# Side-chain replacements in a minibinder against a PadR protein

The target was Transcription regulator PadR N-terminal domain-containing protein.

Target sequence: MEATQLLKGVLDAAVLAVVQREDGYGYDVVRRLREAGLEEVGDASVYGTLRRLYAAGALSTYVVPSDDGPHRKYYSVTPSGEQVLEQQREDWRSFSSIITALITPGAGHDTTVGAPRPAAAKGAGA

Starting minibinder: GEREERREARRALRRFMRDAKAYLLENGLADSRDEIRAEVRDAGRDFLNDYITQAIYDDLLAVLEEFIAEL

Here is the predicted structure of the unmutated complex.
């Protein structure tokens, strides 16, 4: 599995999630991704991902007129895009759990209660 | 000032377009020169439209079209 392919899959999910939460134009999506902590993401990669997801039917677009400047192209998640995001979310959870278990130093530590403790730390009947 | 902002905007647009071309090639998303031109033009116009004022738009549109012509 190539690192480039892994990065593409992760960015796809991030872009879909941002747009699902609220429709956005390209630069707005870039800003939201960086505010969420993906500060190293490049503009061209985000714009290219948006266009690729549109071409694949995962996103749709509409144009919003502007009085003071150029019209903006907004992206919205289609039902197909929602299915793609759900699958990618599940795949990520499974993959990351497997990798974490393998590379965590306690992998051979059977008697450790390293599993998530019940909500005792939260205490409030959750 | 405004002159420095226009210079930085021009450089940012050129970098964006070069990176957009590279993205298309790395992902196999364009098979011909005409397809590359169309895709880079569209991405570049989206980039321009998103965050500049009309005041500098025409100057940067000229930069965009000059870059496309040289592809």
């Amino acid at each position: 599995m190539e690192a480039t392919q892994l990065l593409k899959g992760v960015l796809d999910a991030a872009v879909l999630a941002v747009v699902q939460r609220e429709d956005g134009y390209g630069y707005d999506v870039v800003r939201r991704l960086r505010e969420a902590g993906l500060e190293e993401v490049g503009d061209a990669s985000v714009y290219g991902t948006l266009r690729r997801l549109y071409a694949a039917g995962a996103l749709s677009t509409y144009v919003v007129p502007s009085d003071d400047g150029p019209h903006r192209k907004y992206y919205s998640v289609t039902p197909s895009g929602e299915q793609v995001l759900e699958q990618q979310r599940e795949d990520w959870r499974s993959f990351s759990s497997i990798i974490t278990a393998l590379i965590t130093p306690g992998a051979g530590h059977d008697t450790t209660v390293g599993a998530p403790r019940p909500a005792a730390a939260k205490g409030a009947g959750a | 000032g405004e002159r420095e902002e226009r210079r930085e905007a021009r450089r940012a647009l050129r970098r964006f377009m070069r990176d957009a071309k590279a993205y298309l090639l790395e992902n196999g998303l364009a098979d011909s020169r005409d397809e590359i031109r169309a895709e880079v033009r569209d991405a570049g116009r989206d980039f321009l439209n998103d965050y500049i004022t009309q005041a500098i738009y025409d100057d940067l549109l000229a930069v965009l079209e000059e870059f496309i012509a040289e592809l």

Every structure and every change in binding described here was predicted by computation rather than measured.

## Mutant 1: Y23I

Introduced into the starting binder, Y23I was a setback for predicted binding. The tyrosine, in the binder's first helix, had rested against target G48 and hydrogen-bonded to target R52. The isoleucine mutant could not be placed reliably on the target, so its contacts are unknown. A glycine leaves room on a helix surface for a broad ring, and the shorter isoleucine, which also lacks a hydroxyl, was probably a poor substitute. Y23 stayed.

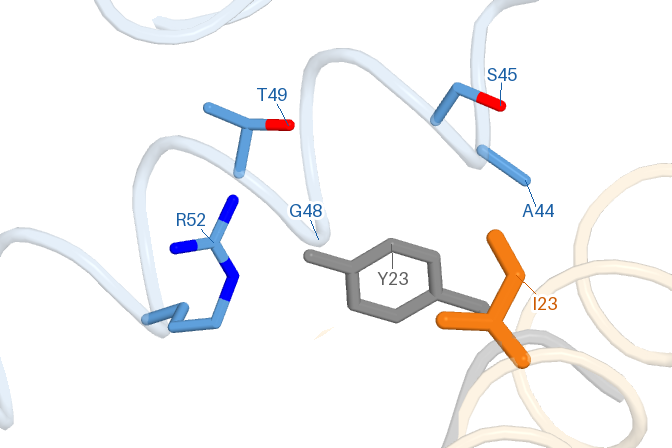
Y23I laid onto the earlier design's pose, with the old side chain in gray, the new one in orange and target residues, including G48 and R52, in blue. Only one of the repeated predictions is pictured each time, with dashes for its possible hydrogen bonds; the description keeps to bonds found in a majority of the models.

## Mutant 2: A20Y

For A20Y, the computed call was far better. Alanine, also in the first helix, had only grazed target A44. Tyrosine lay against target A44 and G48 and formed a hydrogen bond with target R51, although binder D50 stopped packing against target Y47. The ring probably filled empty space above the small target residues while bringing a polar tip to the arginine. This mutant became the best design so far.

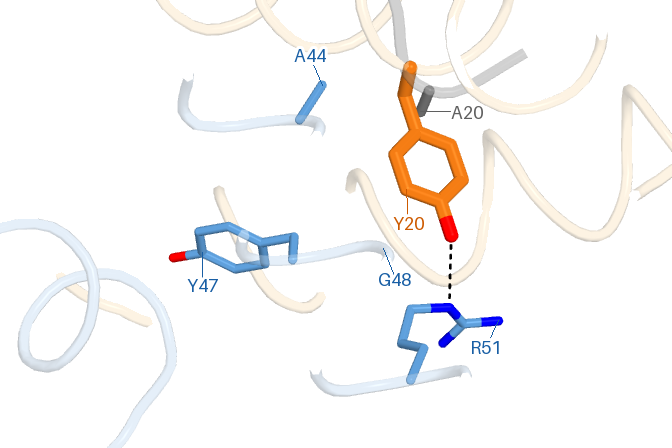
A20Y beside target A44, Y47, G48 and R51.

## Mutant 3: Q54M

Predicted affinity for the Q54M mutant stayed about level with the A20Y design. In the binder's third helix, glutamine had skimmed the target loop at D68, G69 and P70. Methionine settled against G69 and P70, and its backbone hydrogen-bonded to that of D68. The closer fit brought no clear benefit, and the replacement was not kept.

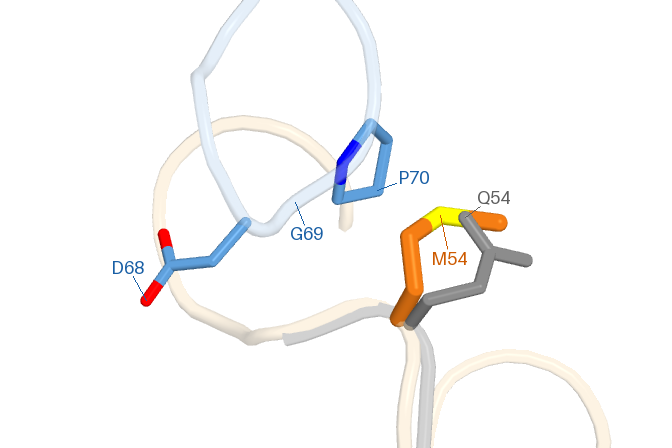
Q54M next to target D68, G69 and P70.

## Mutant 4: D42E

Here's what D42E did to the binder: it left predicted affinity essentially unchanged. Aspartate in the second helix formed a salt bridge with target R51, and so did glutamate. The long, flexible arginine could presumably meet an acid of either length. D42 was retained.

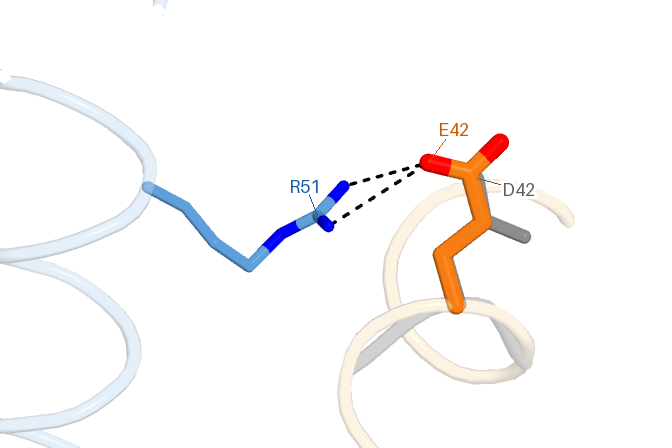
D42E with target R51.

## Mutant 5: Y20Q

Placed in the best design so far, Y20Q set modelled binding back. Glutamine only brushed target A44, Y47 and G48, giving up both the ring's packing and its hydrogen bond to target R51. New packing elsewhere, of binder D42 against target R51 and binder D50 against target Y47, did not compensate. A slim polar chain seemed unable to cover this patch as the ring had, and tyrosine stayed.

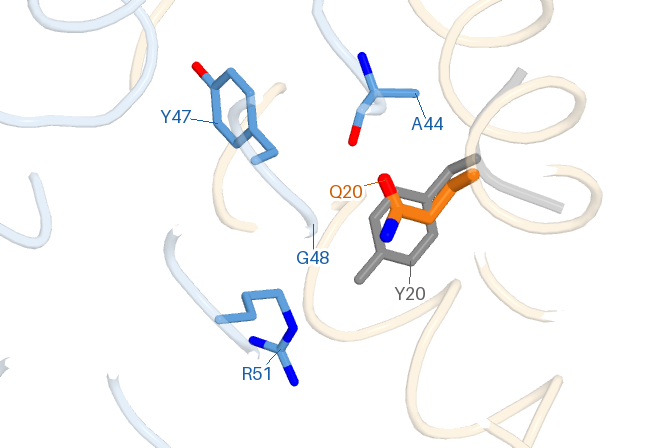
Y20Q facing target A44, Y47, G48 and R51.

## Mutant 6: N49R

The predicted call on N49R was no real difference. Both side chains at this second-helix position leaned on target P70. The mutant also brought binder A43 against target R51 and binder Q54 against P70. Arginine made no salt bridge, which may be why its charge added little, and the replacement was left behind.

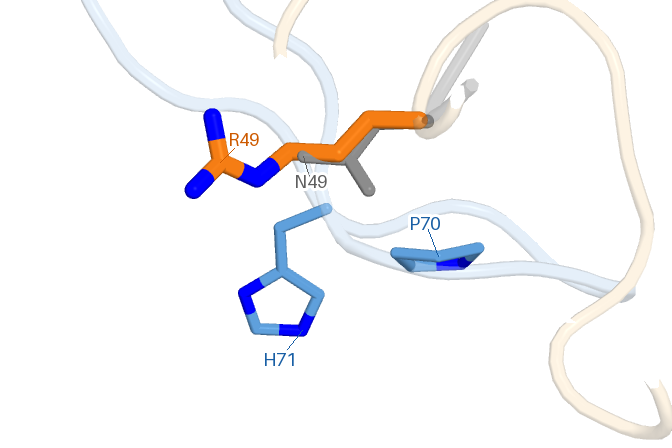
N49R near target P70 and H71.

## Mutant 7: Y20K

Predicted affinity for the Y20K mutant fell sharply. Tyrosine had covered target A44 and G48 and bonded to target R51, whereas lysine gave no trustworthy bound arrangement to inspect. A plausible explanation is that it both removed the ring and put a positive charge near the arginine, which would fit its faring worse than neutral glutamine. Y20 was kept.

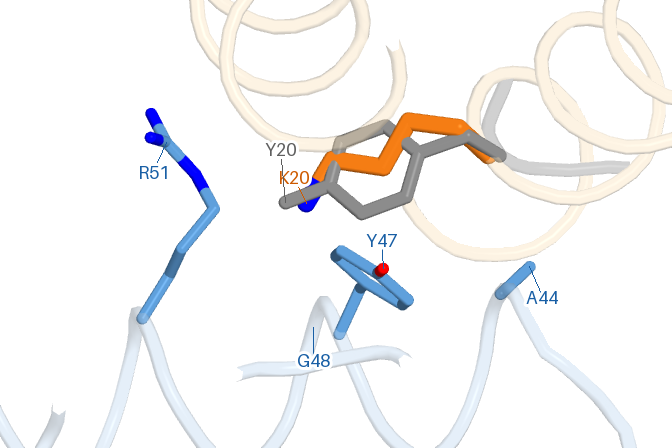
Y20K superimposed on the earlier design's pose, with target A44, Y47, G48 and R51.

## Mutant 8: F16H

Here's what F16H did: it lowered predicted affinity by a wide margin. From the first helix, phenylalanine had pressed against target D43, A44 and Y47. Histidine held on to D43 and Y47 but lost A44, and binder D46 no longer packed against target K73. The smaller, more polar ring was probably less suited to burial here, so aromatic character alone did not appear sufficient. Phenylalanine remained.

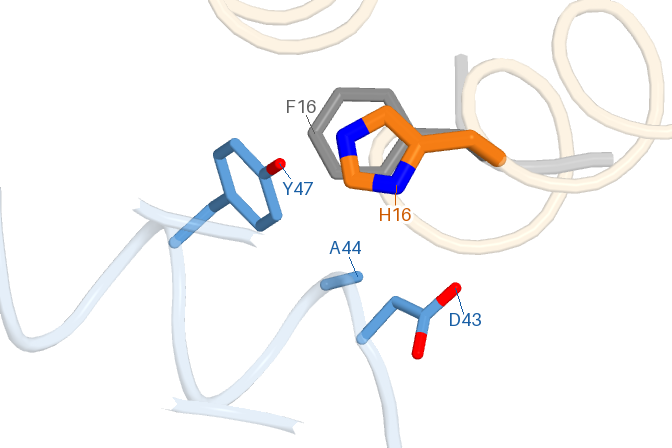
F16H alongside target D43, A44 and Y47.

## Mutant 9: D46N

Introduced into the second helix, D46N was a neutral change for predicted binding. Aspartate had packed against target Y47 and K73 and made salt bridges with target R51 and K73. Asparagine gave up those bridges, stayed against Y47 and hydrogen-bonded to target Y75.

The neighbors adjusted too. Binder Y20 gained packing with target Y47 but lost its hydrogen bond to R51, while binder E39 came to rest against that arginine. Gains and losses may have roughly cancelled, and D46 was retained.

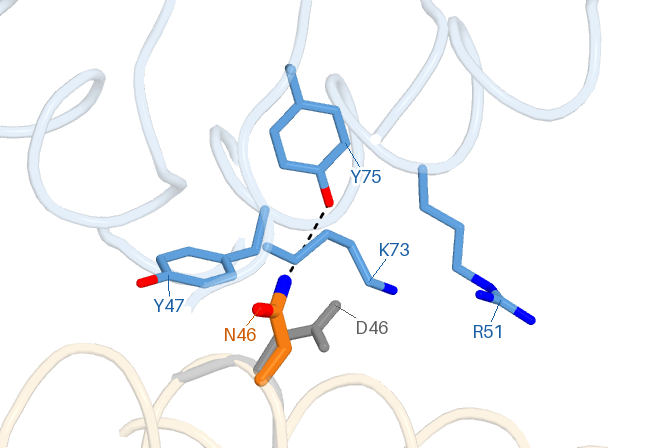
D46N among target Y47, R51, K73 and Y75.

## Mutant 10: Q54K

For Q54K, the computed verdict was about the same. Where glutamine had made only glancing contact with the target loop, lysine formed a backbone-to-backbone hydrogen bond with target D68. That bond needs no particular side chain, and the positive charge formed no salt bridge with the nearby acid. The best design so far still carried only A20Y.

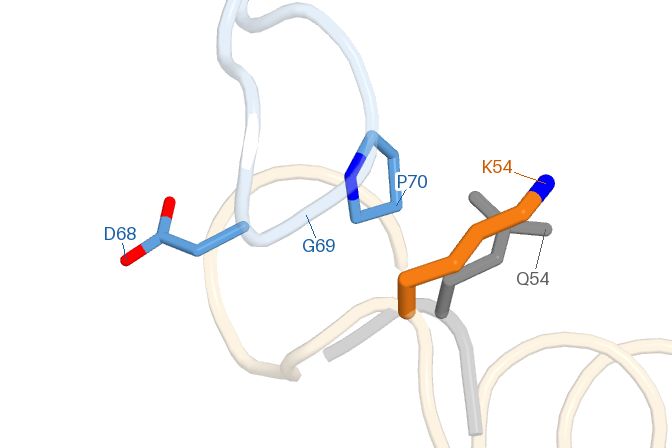
Q54K beside target D68, G69 and P70.

## Mutant 11: Y51T

Predicted affinity for the Y51T mutant rose substantially. At the end of the binder's second helix, threonine sat against target Y27, as tyrosine had. Elsewhere, binder Y20 gained packing with target Y47, and binder N27 made a hydrogen bond to target K8. Trimming the bulky ring may have let the binder seat itself better, though the local contact alone does not explain so large a gain. A20Y/Y51T became the best design so far.

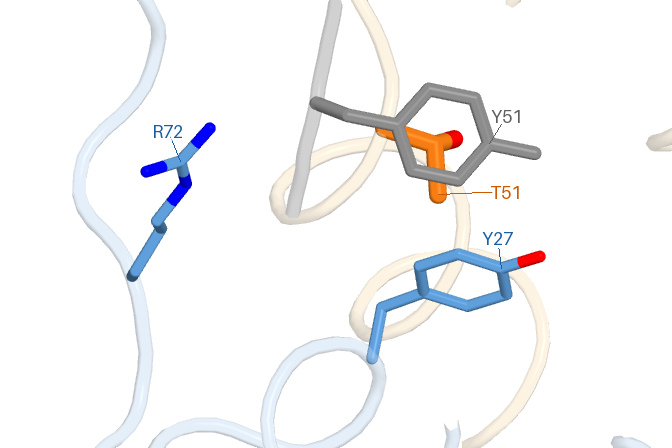
Y51T with target Y27 and R72.

## Mutant 12: I52V

Here's what I52V did to that design: it raised predicted affinity. In the loop between the binder's second and third helices, isoleucine and the smaller valine both scarcely reached target P70. The hydrogen bond from binder N27 to target K8 disappeared, suggesting that it had not been essential. The contacts do not account for the improvement. A20Y/Y51T/I52V was carried forward.

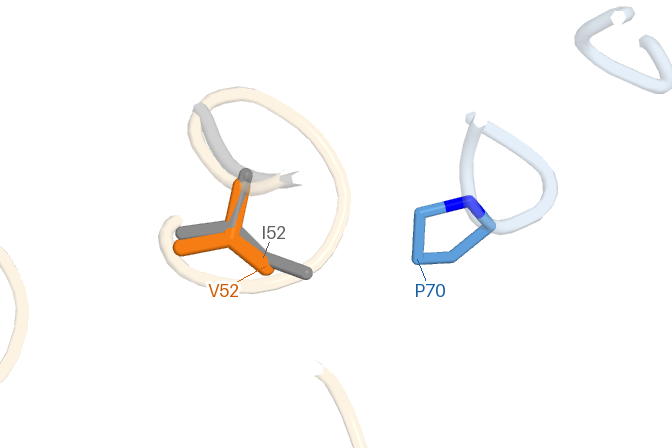
I52V near target P70.

## Mutant 13: Q54E

Added to this updated binder, Q54E was neutral for modelled binding. Glutamine by now rested against target G69, while glutamate only skirted target D68, G69 and P70. Neither the looser contact nor a negative charge near D68 carried an evident cost, perhaps because the side chain could face solvent. Q54 stayed.

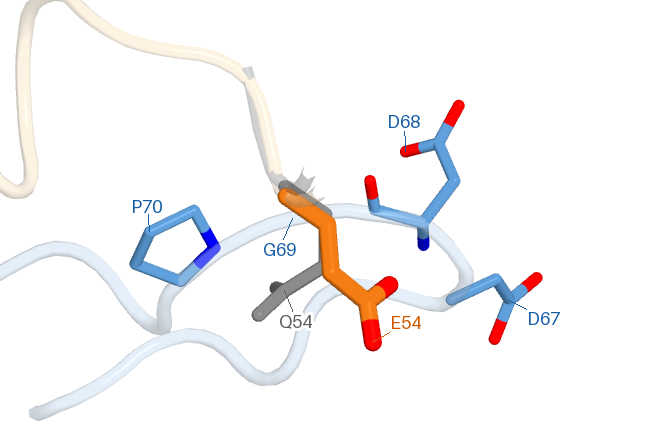
Q54E along target D67, D68, G69 and P70.

## Mutant 14: D46Q

The call on D46Q was no appreciable difference in predicted binding. Glutamine preserved the packing against target Y47 but lost contact with target K73, and hydrogen bonds to target R51 and Y75 took the place of the salt bridges. Binder D42 gained packing with R51, while binder Y20 lost it with Y47. As with asparagine, a neutral amide appeared able to stand in for the acid. The replacement was not adopted.

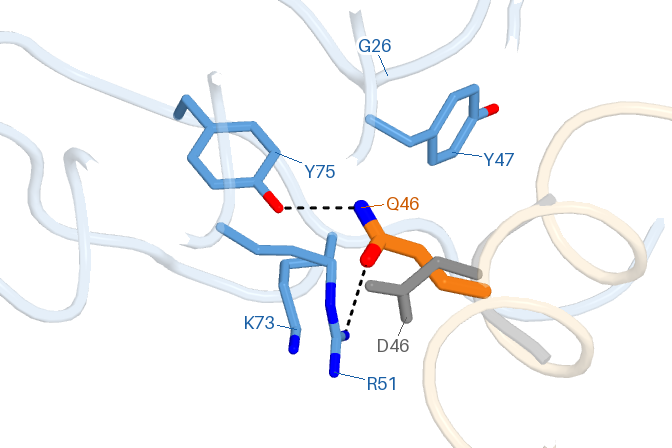
D46Q with target G26, Y47, R51, K73 and Y75.

## Mutant 15: Q54A

Predicted affinity for the Q54A mutant held steady. Alanine gave up glutamine's packing against target G69 and made only faint contact with that loop. Removing most of the side chain thus mattered as little as changing its charge, which suggests it contributed little to the interface. Glutamine was left in place.

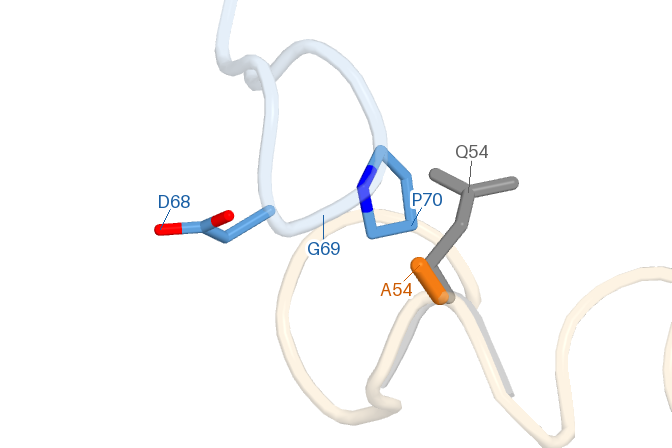
Q54A opposite target D68, G69 and P70.

## Mutant 16: E39A

Here's what E39A did: it kept computed affinity roughly where it was. The second-helix glutamate had formed a salt bridge with target R51, whereas alanine had no lasting contact with the target. Binder Q54 picked up packing against target D68. With binder D42 and D46 still paired to R51, the lost bridge was probably redundant. The replacement was not carried forward.

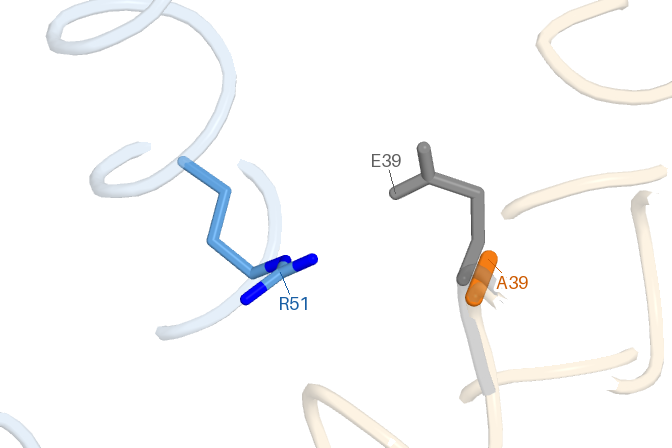
E39A and target R51.

## What this target wants from a binder

The best design overall was A20Y/Y51T/I52V, which had a confidently modelled interface and was predicted to bind far better than the start.

Final sequence: GEREERREARRALRRFMRDYKAYLLENGLADSRDEIRAEVRDAGRDFLNDTVTQAIYDDLLAVLEEFIAEL

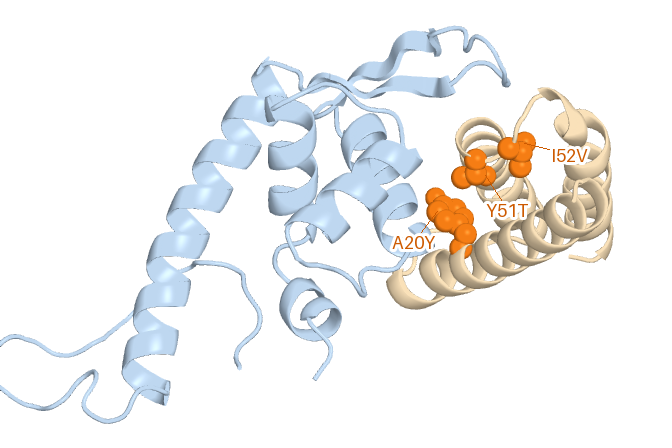
The whole final complex, with the target in pale blue, the binder in pale orange and the side chains changed by A20Y/Y51T/I52V as orange spheres.

The predictions favor a row of large aromatic side chains on the binder's first helix, covering the target helix from D43 to G48. In the final model, binder F16 lay against target D43, A44 and Y47. Binder Y20 covered target A44, Y47 and G48 while hydrogen-bonding to target R51, and binder Y23 met target S45 and G48. The choices to avoid along this row are histidine at 16, isoleucine at 23, and alanine, glutamine or lysine at 20.

Where the binder's second helix ends, the predictions favor less bulk: threonine over tyrosine at 51, against target Y27, and valine over isoleucine at 52. The structural reasons for these preferences are less certain.

Along that helix, acidic or neutral polar groups suit target R51 and K73, but not every salt bridge appears necessary. In separate mutants, binder position 39 tolerated alanine, 42 glutamate and 46 either amide. Binder F47 packed against target Y27, D43 and Y47, and binder D50 hydrogen-bonded to target Y47 and the backbone of target G26 and Y27. Both look central, though neither was replaced.

Finally, the predictions show little preference among the residues tried at binder positions 49 and 54, which face the target loop around P70. Extra contacts there did not translate into stronger predicted binding.